A patch of protein surface with hydrophobic side chains, exposed backbone and positive charges close together poses a chemical problem: a binder must cover the greasy parts without leaving polar groups buried and unpaired. Adipose-secreted signaling protein presents such a patch. Structures and changes in binding here all come from computer prediction, with nothing measured at the bench.

Target sequence: MVTQEKDGNFLVKVGFLKILHKYEITFLLPPVQSLGKDICAVPVPNLNLRVISITPVSEGYSVKCEYTAHKEGVLKEEMVLASETSDSTCVKVVVQARVMDRHHGTPMLLEGVRCIGAELEYDSEQSDWHGFD

Starting binder sequence: NHGEAEDEAAVEAEGGAKLSPRERRLMRTFFRMDREGNEVFRRNRGLIPIWMRRVRMMQRETKNPELLSMLKLLLEVLQAMQ

The two are predicted to dock like this:
């Protein structure tokens, strides 16, 4: 679910994610004239959002990233996209999720969102599942 | 599977005072199918409008702002799956 803000930056809402799980997320951004067709992710030290690939397509850009649901509640992680031909032009993309704690179950995933793993700490606690009080 | 009849909804004993018993029942309704939810809707797209109606009914039944926020996002998710 992609929305472009008034400043030209994007908000990508990816729905519900499960705490301490990793996701591969693919989303489509519309074309940005100032960026052209060849864009890349600016290297930003963020352990919780890693850009895997950006592919130009007929409708804009297909962005694939790895997203770590490291904190419960509304979680926002940012990436910066820039033109490969001009370093002065960039666009910010905020990837927003509602991260559910371990006691709220496994949420439904949107298309383009795929769970790829869980942290060890989460798996050990899940073995003690008791249901509701 | 032992005790599954009682429910696997998202709310459990970790600081579980955040939601009222009524709010817990509402959350159980929506997250009960979380293990197989995407597959159910892929096979039965006609269920999406039915669940959207249930979510809208629950929005009218609760005044908890946190639950209302979750239900709003749940509607957006269901609509995106259509």
């Amino acid at each position: 679910m992609v929305t472009q803000e008034k400043d030209g930056n994007f908000l990508v809402k990816v729905g519900f994610l499960k705490i301490l799980h990793k996701y591969e997320i693919t989303f489509l951004l519309p074309p940005v004239q100032s960026l052209g067709k060849d864009i890349c992710a600016v290297p930003v030290p963020n352990l919780n959002l890693r850009v895997i690939s950006i592919t130009p397509v007929s409708e804009g850009y297909s962005v694939k990233c790895e997203y770590t649901a490291h904190k419960e509640g509304v979680l926002k992680e940012e990436m910066v996209l820039a033109s490969e031909t001009s370093d002065s032009t960039c666009v910010k993309v905020v990837v927003q999720a509602r991260v559910m704690d371990r006691h709220h179950g496994t949420p439904m995933l949107l298309e383009g969102v795929r769970c790829i793993g869980a942290e060890l700490e989460y798996d050990s606690e899940q073995s003690d599942w008791h249901g509701f009080d | 599977n032992h005790g599954e009849a009682e429910d696997e909804a998202a709310v459990e004993a970790e600081g579980g005072a955040k939601l009222s018993p009524r709010e817990r029942r509402l959350m159980r309704t929506f997250f009960r199918m979380d293990r197989e939810g995407n597959e159910v809707f892929r096979r039965n797209r006609g269920l999406i409008p039915i669940w959207m109606r249930r979510v809208r009914m629950m929005q009218r039944e609760t005044k908890n702002p946190e639950l209302l926020s979750m239900l709003k996002l749940l509607l957006e998710v269901l609509q995106a799956m259509q």

The target's site combines strand residues Lys13, Phe16, Arg98 and Met100 with helical His104 and a loop from Gly105 to Leu110. The 82-residue binder meets it mainly through helices 2 and 4. Each variant is made from, and compared with, the best design so far, called the baseline. All mutations are in the binder.

Q: Are Val11→Glu and Glu12→Ala together predicted to strengthen or weaken the complex?

A: Neither. These helix 1 positions make no lasting contact with the target before or after, so moving a negative charge between them probably matters little, although the binder settles somewhat differently. The baseline stays.

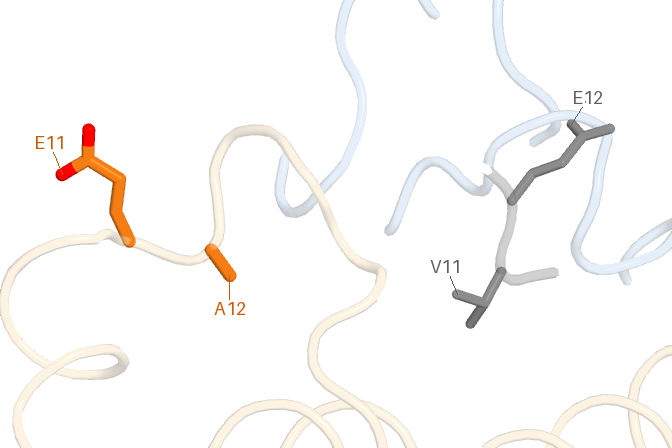
Val11→Glu and Glu12→Ala, with the old binder overlaid on the new pose; close-ups show old side chains gray, new ones orange and target residues blue, though none is near enough here. Dashes in these pictures mark polar contacts in a single prediction; the text counts only contacts that most of the models share.

Q: Does Phe31→Ala make a better or a worse predicted binder?

A: A worse one, and it is dropped. Phe31, on helix 2, lies against the target's Phe16, Met100 and Pro107. With alanine the binder cannot be placed reliably, plausibly because a methyl group cannot fill the ring's space.

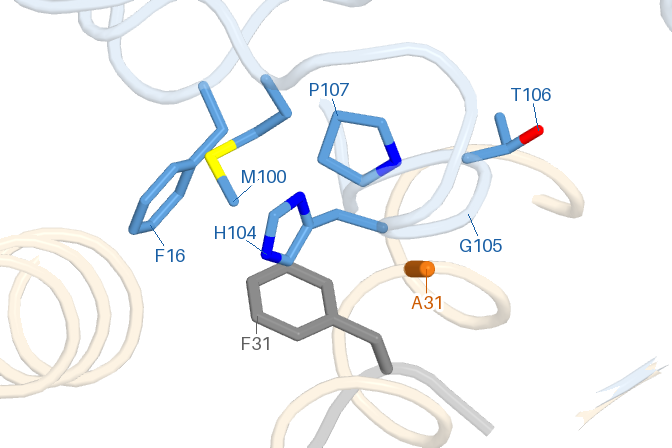
Phe31→Ala overlaid on the earlier pose, near target Phe16, Met100 and Pro107.

Q: Is Arg24→Lys with Asn38→Val likely to strengthen predicted binding?

A: No, it probably weakens it, so the baseline stands. On helix 2, Arg24 has no stable target contact, while Asn38 rests against the target's Met108. Replacing that amide with branched valine is the more obvious suspect, but the variant's placement is uncertain and neither mutation is tried alone.

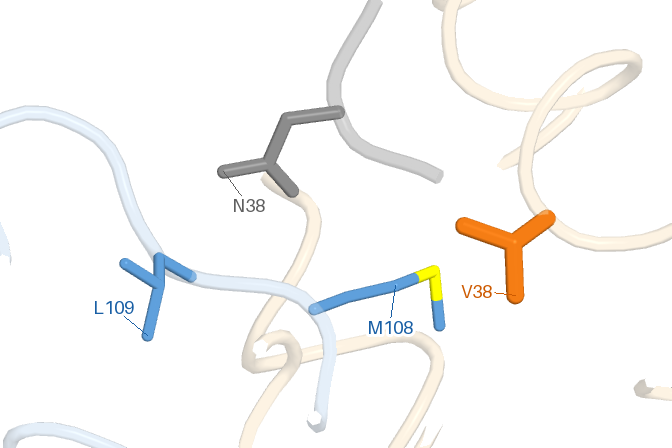
Asn38→Val overlaid on the earlier pose, beside target Met108 and Leu109.

Q: What is the expected effect of Phe31→Ser with Glu66→Trp?

A: Likely a loss in binding, and the pair is discarded. Serine removes the ring at 31, and tryptophan removes the charge that lets Glu66, on helix 4, form a salt bridge with the target's Arg98. Either could hurt, and no dependable arrangement emerges to show which.

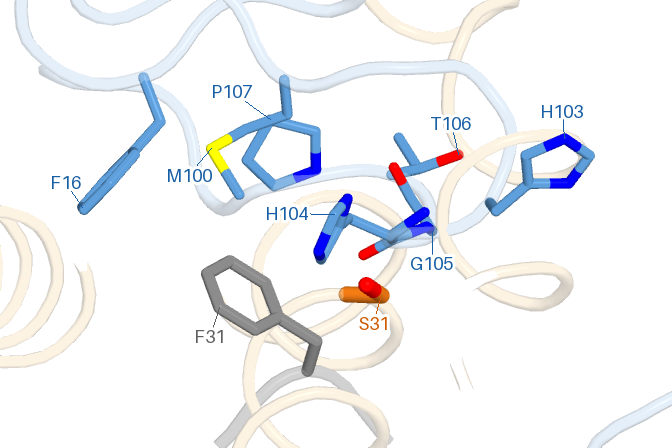
Phe31→Ser overlaid on the earlier pose, near target Phe16, Met100 and Pro107.

Q: Does Glu8→Asp strengthen or weaken the modelled complex?

A: It does neither, and is not kept. Glu8, on helix 1, has no persistent partner on the target, and aspartate preserves its charge. The variant's position on the target is unclear, however, so the tie deserves caution.

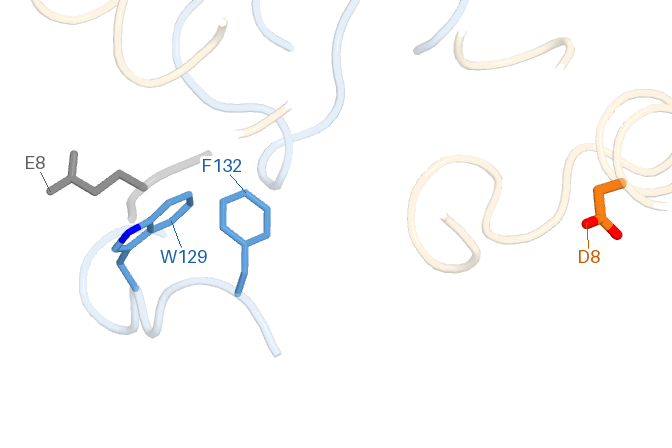
Glu8→Asp overlaid on the earlier pose, with target Trp129 and Phe132.

Q: Is the binder predicted to be better or worse with Asp34→Tyr?

A: Better, and this becomes the baseline. Asp34, on helix 2, lies against the target's Thr106 and Pro107. Tyrosine reaches Phe16, Met100, His104 and Pro107 and hydrogen-bonds to the backbone of Gly105. A ring with a polar tip seems to suit this largely hydrophobic spot better than a carboxylate.

The binder also repositions. Its Phe31 gives up the target's Phe16 and Pro107 for His104, its Phe30 takes up Phe16, its Arg35 meets His104, and its Arg28 leaves the target's Phe132.

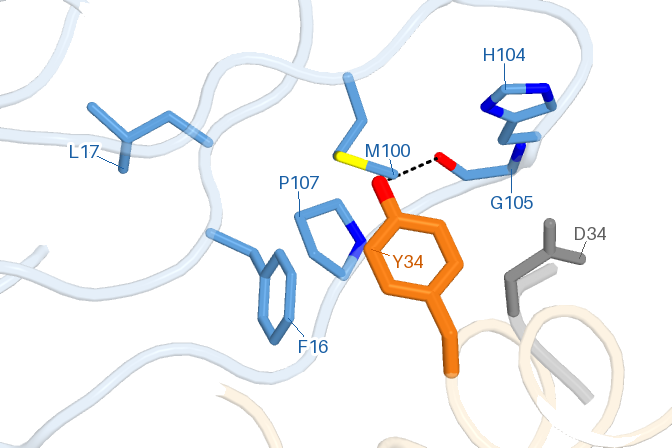
Asp34→Tyr with the old binder overlaid on the new pose, among target Phe16, Met100, His104, Gly105 and Pro107.

Q: Are Met70→Val and Leu78→Ile likely to strengthen binding in the model?

A: Yes, greatly, and both helix 4 mutations enter the baseline. Met70 leans on the target's Arg98, whereas the shorter valine only grazes Arg98 and Phe16. Leu78 just brushes the target's Met108, and isoleucine sits firmly against it. The binder's Asn38 also gains a hydrogen bond to the backbone of target Leu109. A closer fit along the loop may explain the gain, but neither mutation can take sole credit.

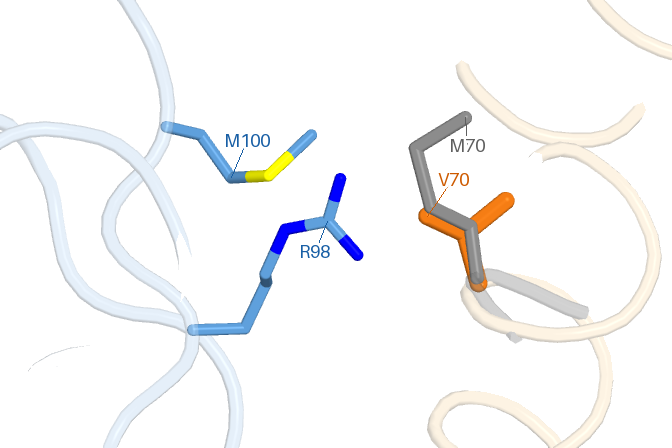
Met70→Val beside target Arg98 and Met100.

Q: What is the predicted effect of Phe31→Leu?

A: A large loss in binding, so Phe31 stays. Its ring now lies against the target's Met100 and His104, and with leucine no reliable placement is found. Since leucine is also hydrophobic, the ring's size and flat shape probably matter.

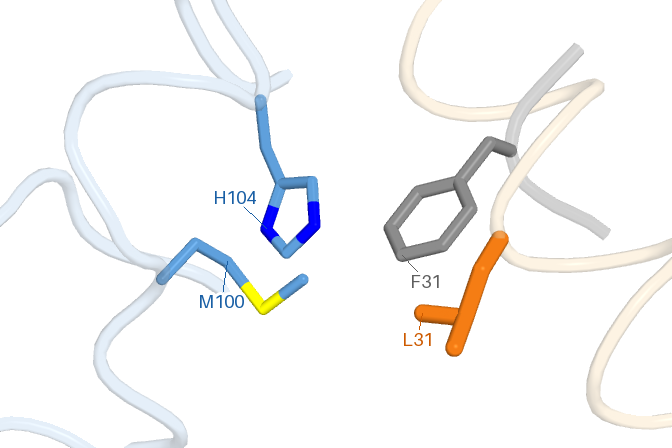
Phe31→Leu beside target Met100 and His104.

Q: Should Phe31→Glu with Glu66→Arg strengthen or weaken the predicted complex?

A: It weakens it sharply and is dropped. Glutamate puts a charge where the ring meets the target's Met100 and His104. Glu66 now only skims the target's Arg98, but arginine there could repel it. Both explanations are inferences, since the variant's placement is unresolved.

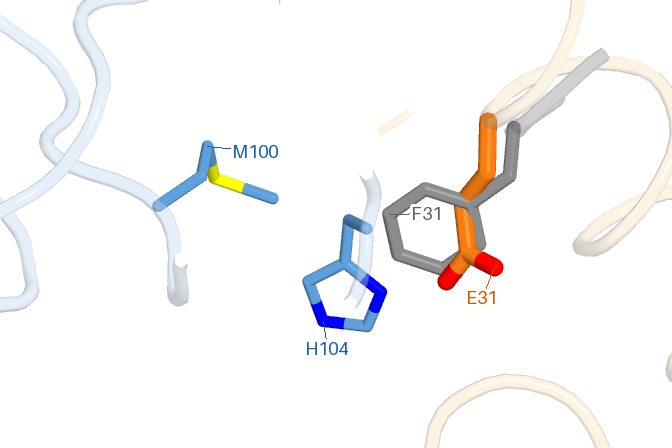
Phe31→Glu overlaid on the earlier pose, beside target Met100 and His104.

Q: Do Phe30→Tyr and Phe31→Trp give a better or a worse binder in prediction?

A: A much worse one, leaving the baseline unchanged. Phe30 touches the target's Phe16, and Phe31 its Met100 and His104. Both replacements remain aromatic, yet no trustworthy complex results. The added hydroxyl, the larger ring or both may fit poorly.

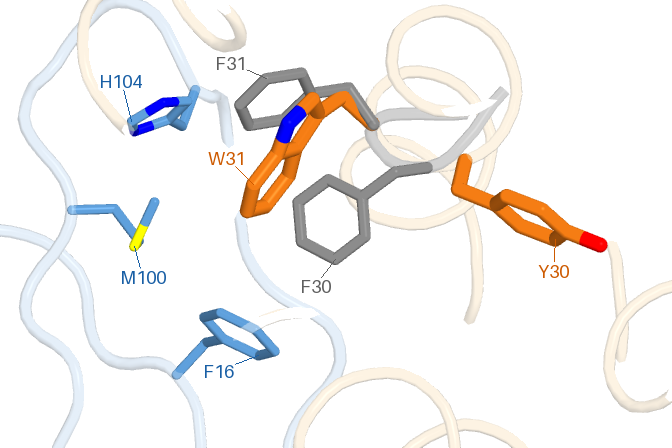
Phe30→Tyr and Phe31→Trp near target Phe16, Met100 and His104.

Q: Is Phe31→Lys with Tyr34→Trp expected to strengthen binding?

A: No, it probably weakens it greatly, and neither is kept. Tyr34 nestles among the target's Phe16, Met100, His104 and Pro107, with its backbone hydrogen-bonded to that of Met108. Tryptophan may crowd this space, while lysine replaces the neighbouring ring with a charge. The placement is uncertain, and the other losses at 31 mean tryptophan cannot be judged separately.

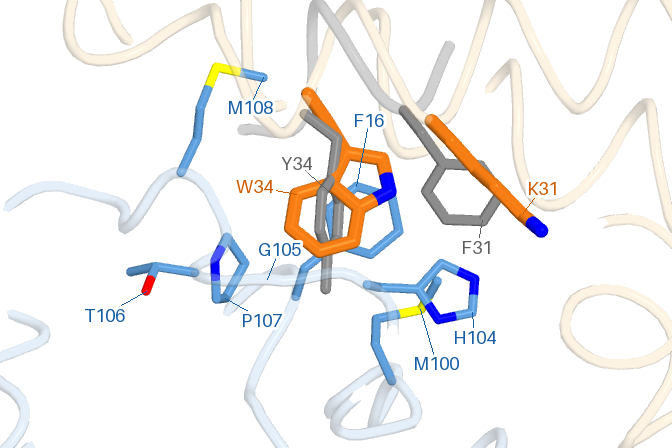
Phe31→Lys and Tyr34→Trp near target Phe16, Met100, His104 and Pro107.

Q: What is the computed effect of Tyr34→Met with Val77→Met?

A: Likely a large loss in binding, so the baseline holds. Val77, on helix 4, fits against the target's Phe16, Met108 and Leu110. Methionine may be too long there, and at 34 it lacks the ring. The variant has no well-defined position from which to tell these effects apart.

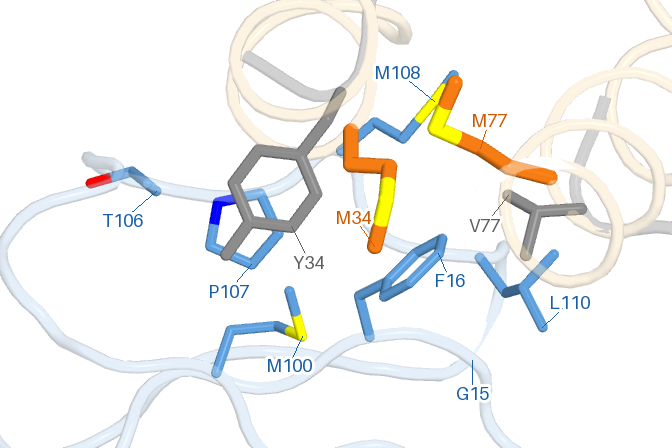
Tyr34→Met and Val77→Met overlaid on the earlier pose, near target Phe16, Met100, Met108 and Leu110.

Q: Are Glu14→Ala and Leu73→Asp predicted to strengthen or weaken the complex?

A: They weaken it and are set aside. Glu14, on helix 1, forms a salt bridge with the target's Arg98 in this baseline, whereas alanine merely brushes His104. Leu73, on helix 4, covers the target's Gly15, Phe16 and Arg98; aspartate keeps Phe16 and makes its own salt bridge to Arg98.

Elsewhere, binder Phe30 reaches target Met100, binder Val70 meets target Arg98, and binder Tyr34 hydrogen-bonds to the target's Gly105 backbone. These additions apparently do not make up for what is lost.

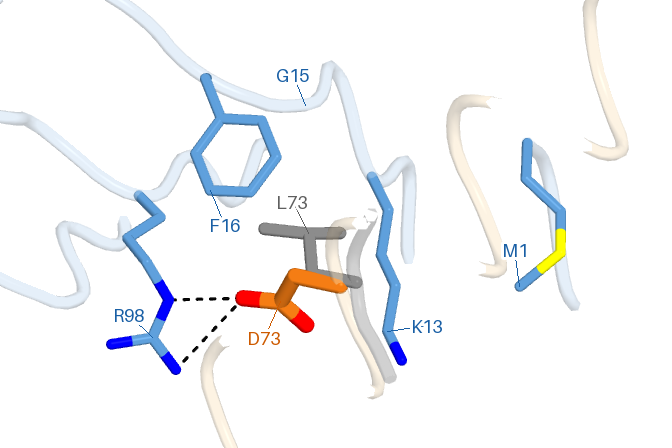
Leu73→Asp near target Gly15, Phe16 and Arg98.

Q: Does Leu73→Asp alone make a better or a worse modelled binder?

A: Neither; it stays comparable, and the baseline keeps leucine. Aspartate loses the target's Gly15 but still touches Phe16 and Arg98, adding the salt bridge. Binder Val70 meets target Arg98 and binder Met81 meets target Leu110, while binder Lys72 comes near the similarly charged target Lys13. Gains and costs seem to cancel, which points to Glu14→Ala as the liability in the previous pair.

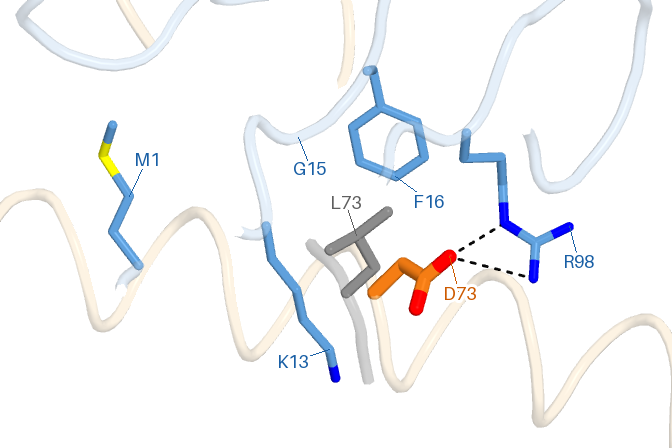
Leu73→Asp with target Lys13, Gly15, Phe16 and Arg98.

Q: Is Tyr34→Met alone likely to strengthen predicted binding?

A: No, it weakens it greatly, so tyrosine stays. Methionine still reaches the target's Phe16, Met100 and Pro107, but loses His104 and the backbone hydrogen bond with Met108. Binder Phe30 gains target Met100, while binder Ala80 leaves target Met1. A flexible chain apparently cannot span the site and seat the helix as the ring does.

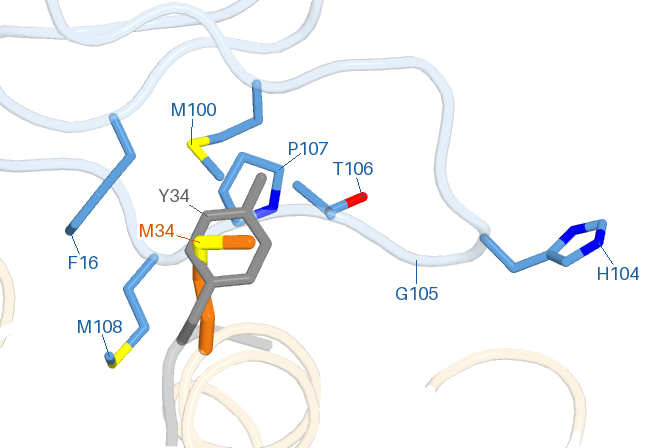
Tyr34→Met among target Phe16, Met100, His104, Pro107 and Met108.

Q: What is the expected effect of Asn38→Asp with Leu73→Phe?

A: Likely a large loss in binding, and the pair is dropped. Asn38 touches the target's Met108 and hydrogen-bonds to the Leu109 backbone. Aspartate's side chain cannot donate a hydrogen bond, and phenylalanine may be too bulky beside the target's Gly15, Phe16 and Arg98. With the binder's placement in doubt, either could be responsible.

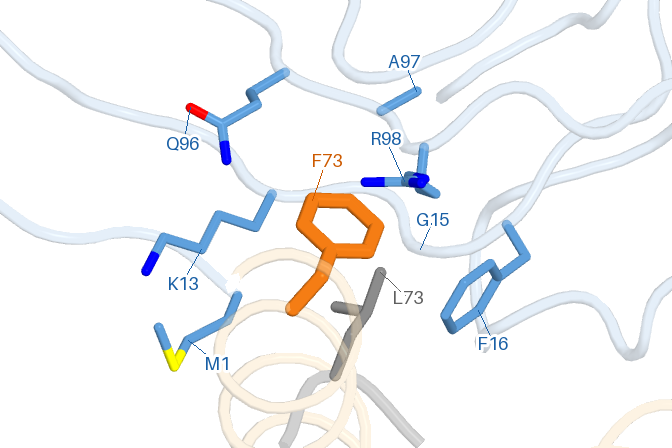
Leu73→Phe near target Gly15, Phe16 and Arg98.

Q: Do Gly37→His and Leu73→Ala strengthen or weaken the computed complex?

A: They weaken it severely, and the baseline remains. Gly37, on helix 2, lightly touches the target's Met108, so histidine may find no room. Alanine at 73 offers neither leucine's coverage of the target's Phe16 and Arg98 nor aspartate's compensating charge. No convincing arrangement is found to settle the cause.

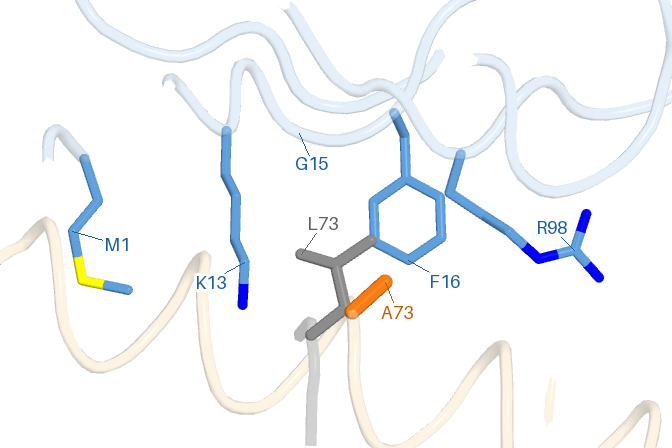
Leu73→Ala near target Gly15, Phe16 and Arg98.

Q: Is the binder predicted to be better or worse with Val70→Met and Leu73→Asp?

A: Better, and both mutations join the baseline. Restored Met70 lies against the target's Arg98, which valine only grazes. Asp73 forms a salt bridge with the same arginine and keeps Phe16. The gain comes despite binder Lys72 approaching target Lys13 and binder Ala80 leaving target Met1.

Since Asp73 alone makes no real difference, Met70 appears to matter, perhaps by cradling the arginine's hydrocarbon stem while aspartate holds its charged tip. This also suggests that Ile78, rather than Val70, drives their earlier shared gain, though it is never tested alone.

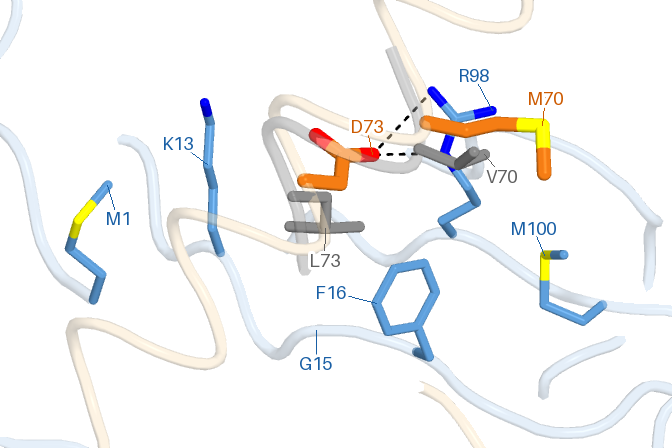
Val70→Met and Leu73→Asp near target Phe16, Arg98 and Met100.

Q: Is Tyr34→Leu expected to strengthen binding?

A: No, it probably weakens it, and tyrosine is retained. Leucine keeps the target's Phe16 and Pro107 and the backbone bond with Met108, but misses Met100 and His104. Binder Phe41 gains target Met108, while binder Asn38 loses its hydrogen bond to target Leu109. Like methionine, leucine seems unable to match the ring's reach to His104.

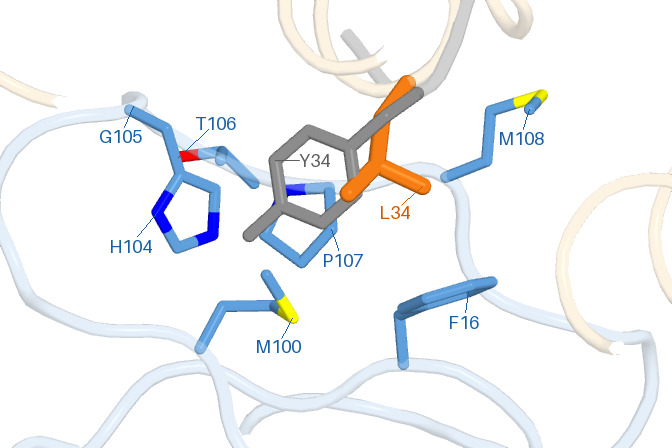
Tyr34→Leu among target Phe16, Met100, His104, Pro107 and Met108.

The best design overall carries Asp34→Tyr, Leu73→Asp and Leu78→Ile, with position 70 back at methionine. It is predicted to bind far better than the starting design, and its interface is modelled with confidence.

Final binder sequence: NHGEAEDEAAVEAEGGAKLSPRERRLMRTFFRMYREGNEVFRRNRGLIPIWMRRVRMMQRETKNPELLSMLKDLLEVIQAMQ

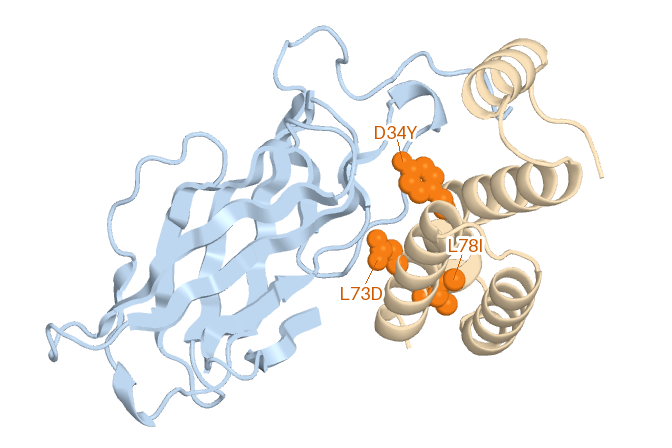
The whole final complex, with the target pale blue, the binder pale orange and side chains that differ from the start as orange spheres.

For this target, the predictions favor an aromatic cluster on the binder's helix 2: Phe30 against the target's Phe16, Phe31 against Met100 and His104, and Tyr34 spanning all three and Pro107. Beside it, they favor hydrogen bonds to exposed target backbone, from binder Arg35 to His104, Tyr34 to Met108 and Asn38 to Leu109.

On helix 4, they favor hydrophobic side chains at 74, 77 and 81 to cover the target's Phe16, Met108 and Leu110. Ile78 is worth keeping, although it makes no steady contact in the final model. The target's positive charges suit acidic partners: binder Asp73 for Arg98, supported by Met70 and a hydrogen bond from Ser69, and binder Glu76 for Lys13.

The predictions argue most clearly against shrinking Phe31 or trading Tyr34 for methionine or leucine. Evidence from paired mutations also counsels against charge at 31, removing Glu14 or Asn38, and adding bulk at 30, 31, 37, 73 or 77.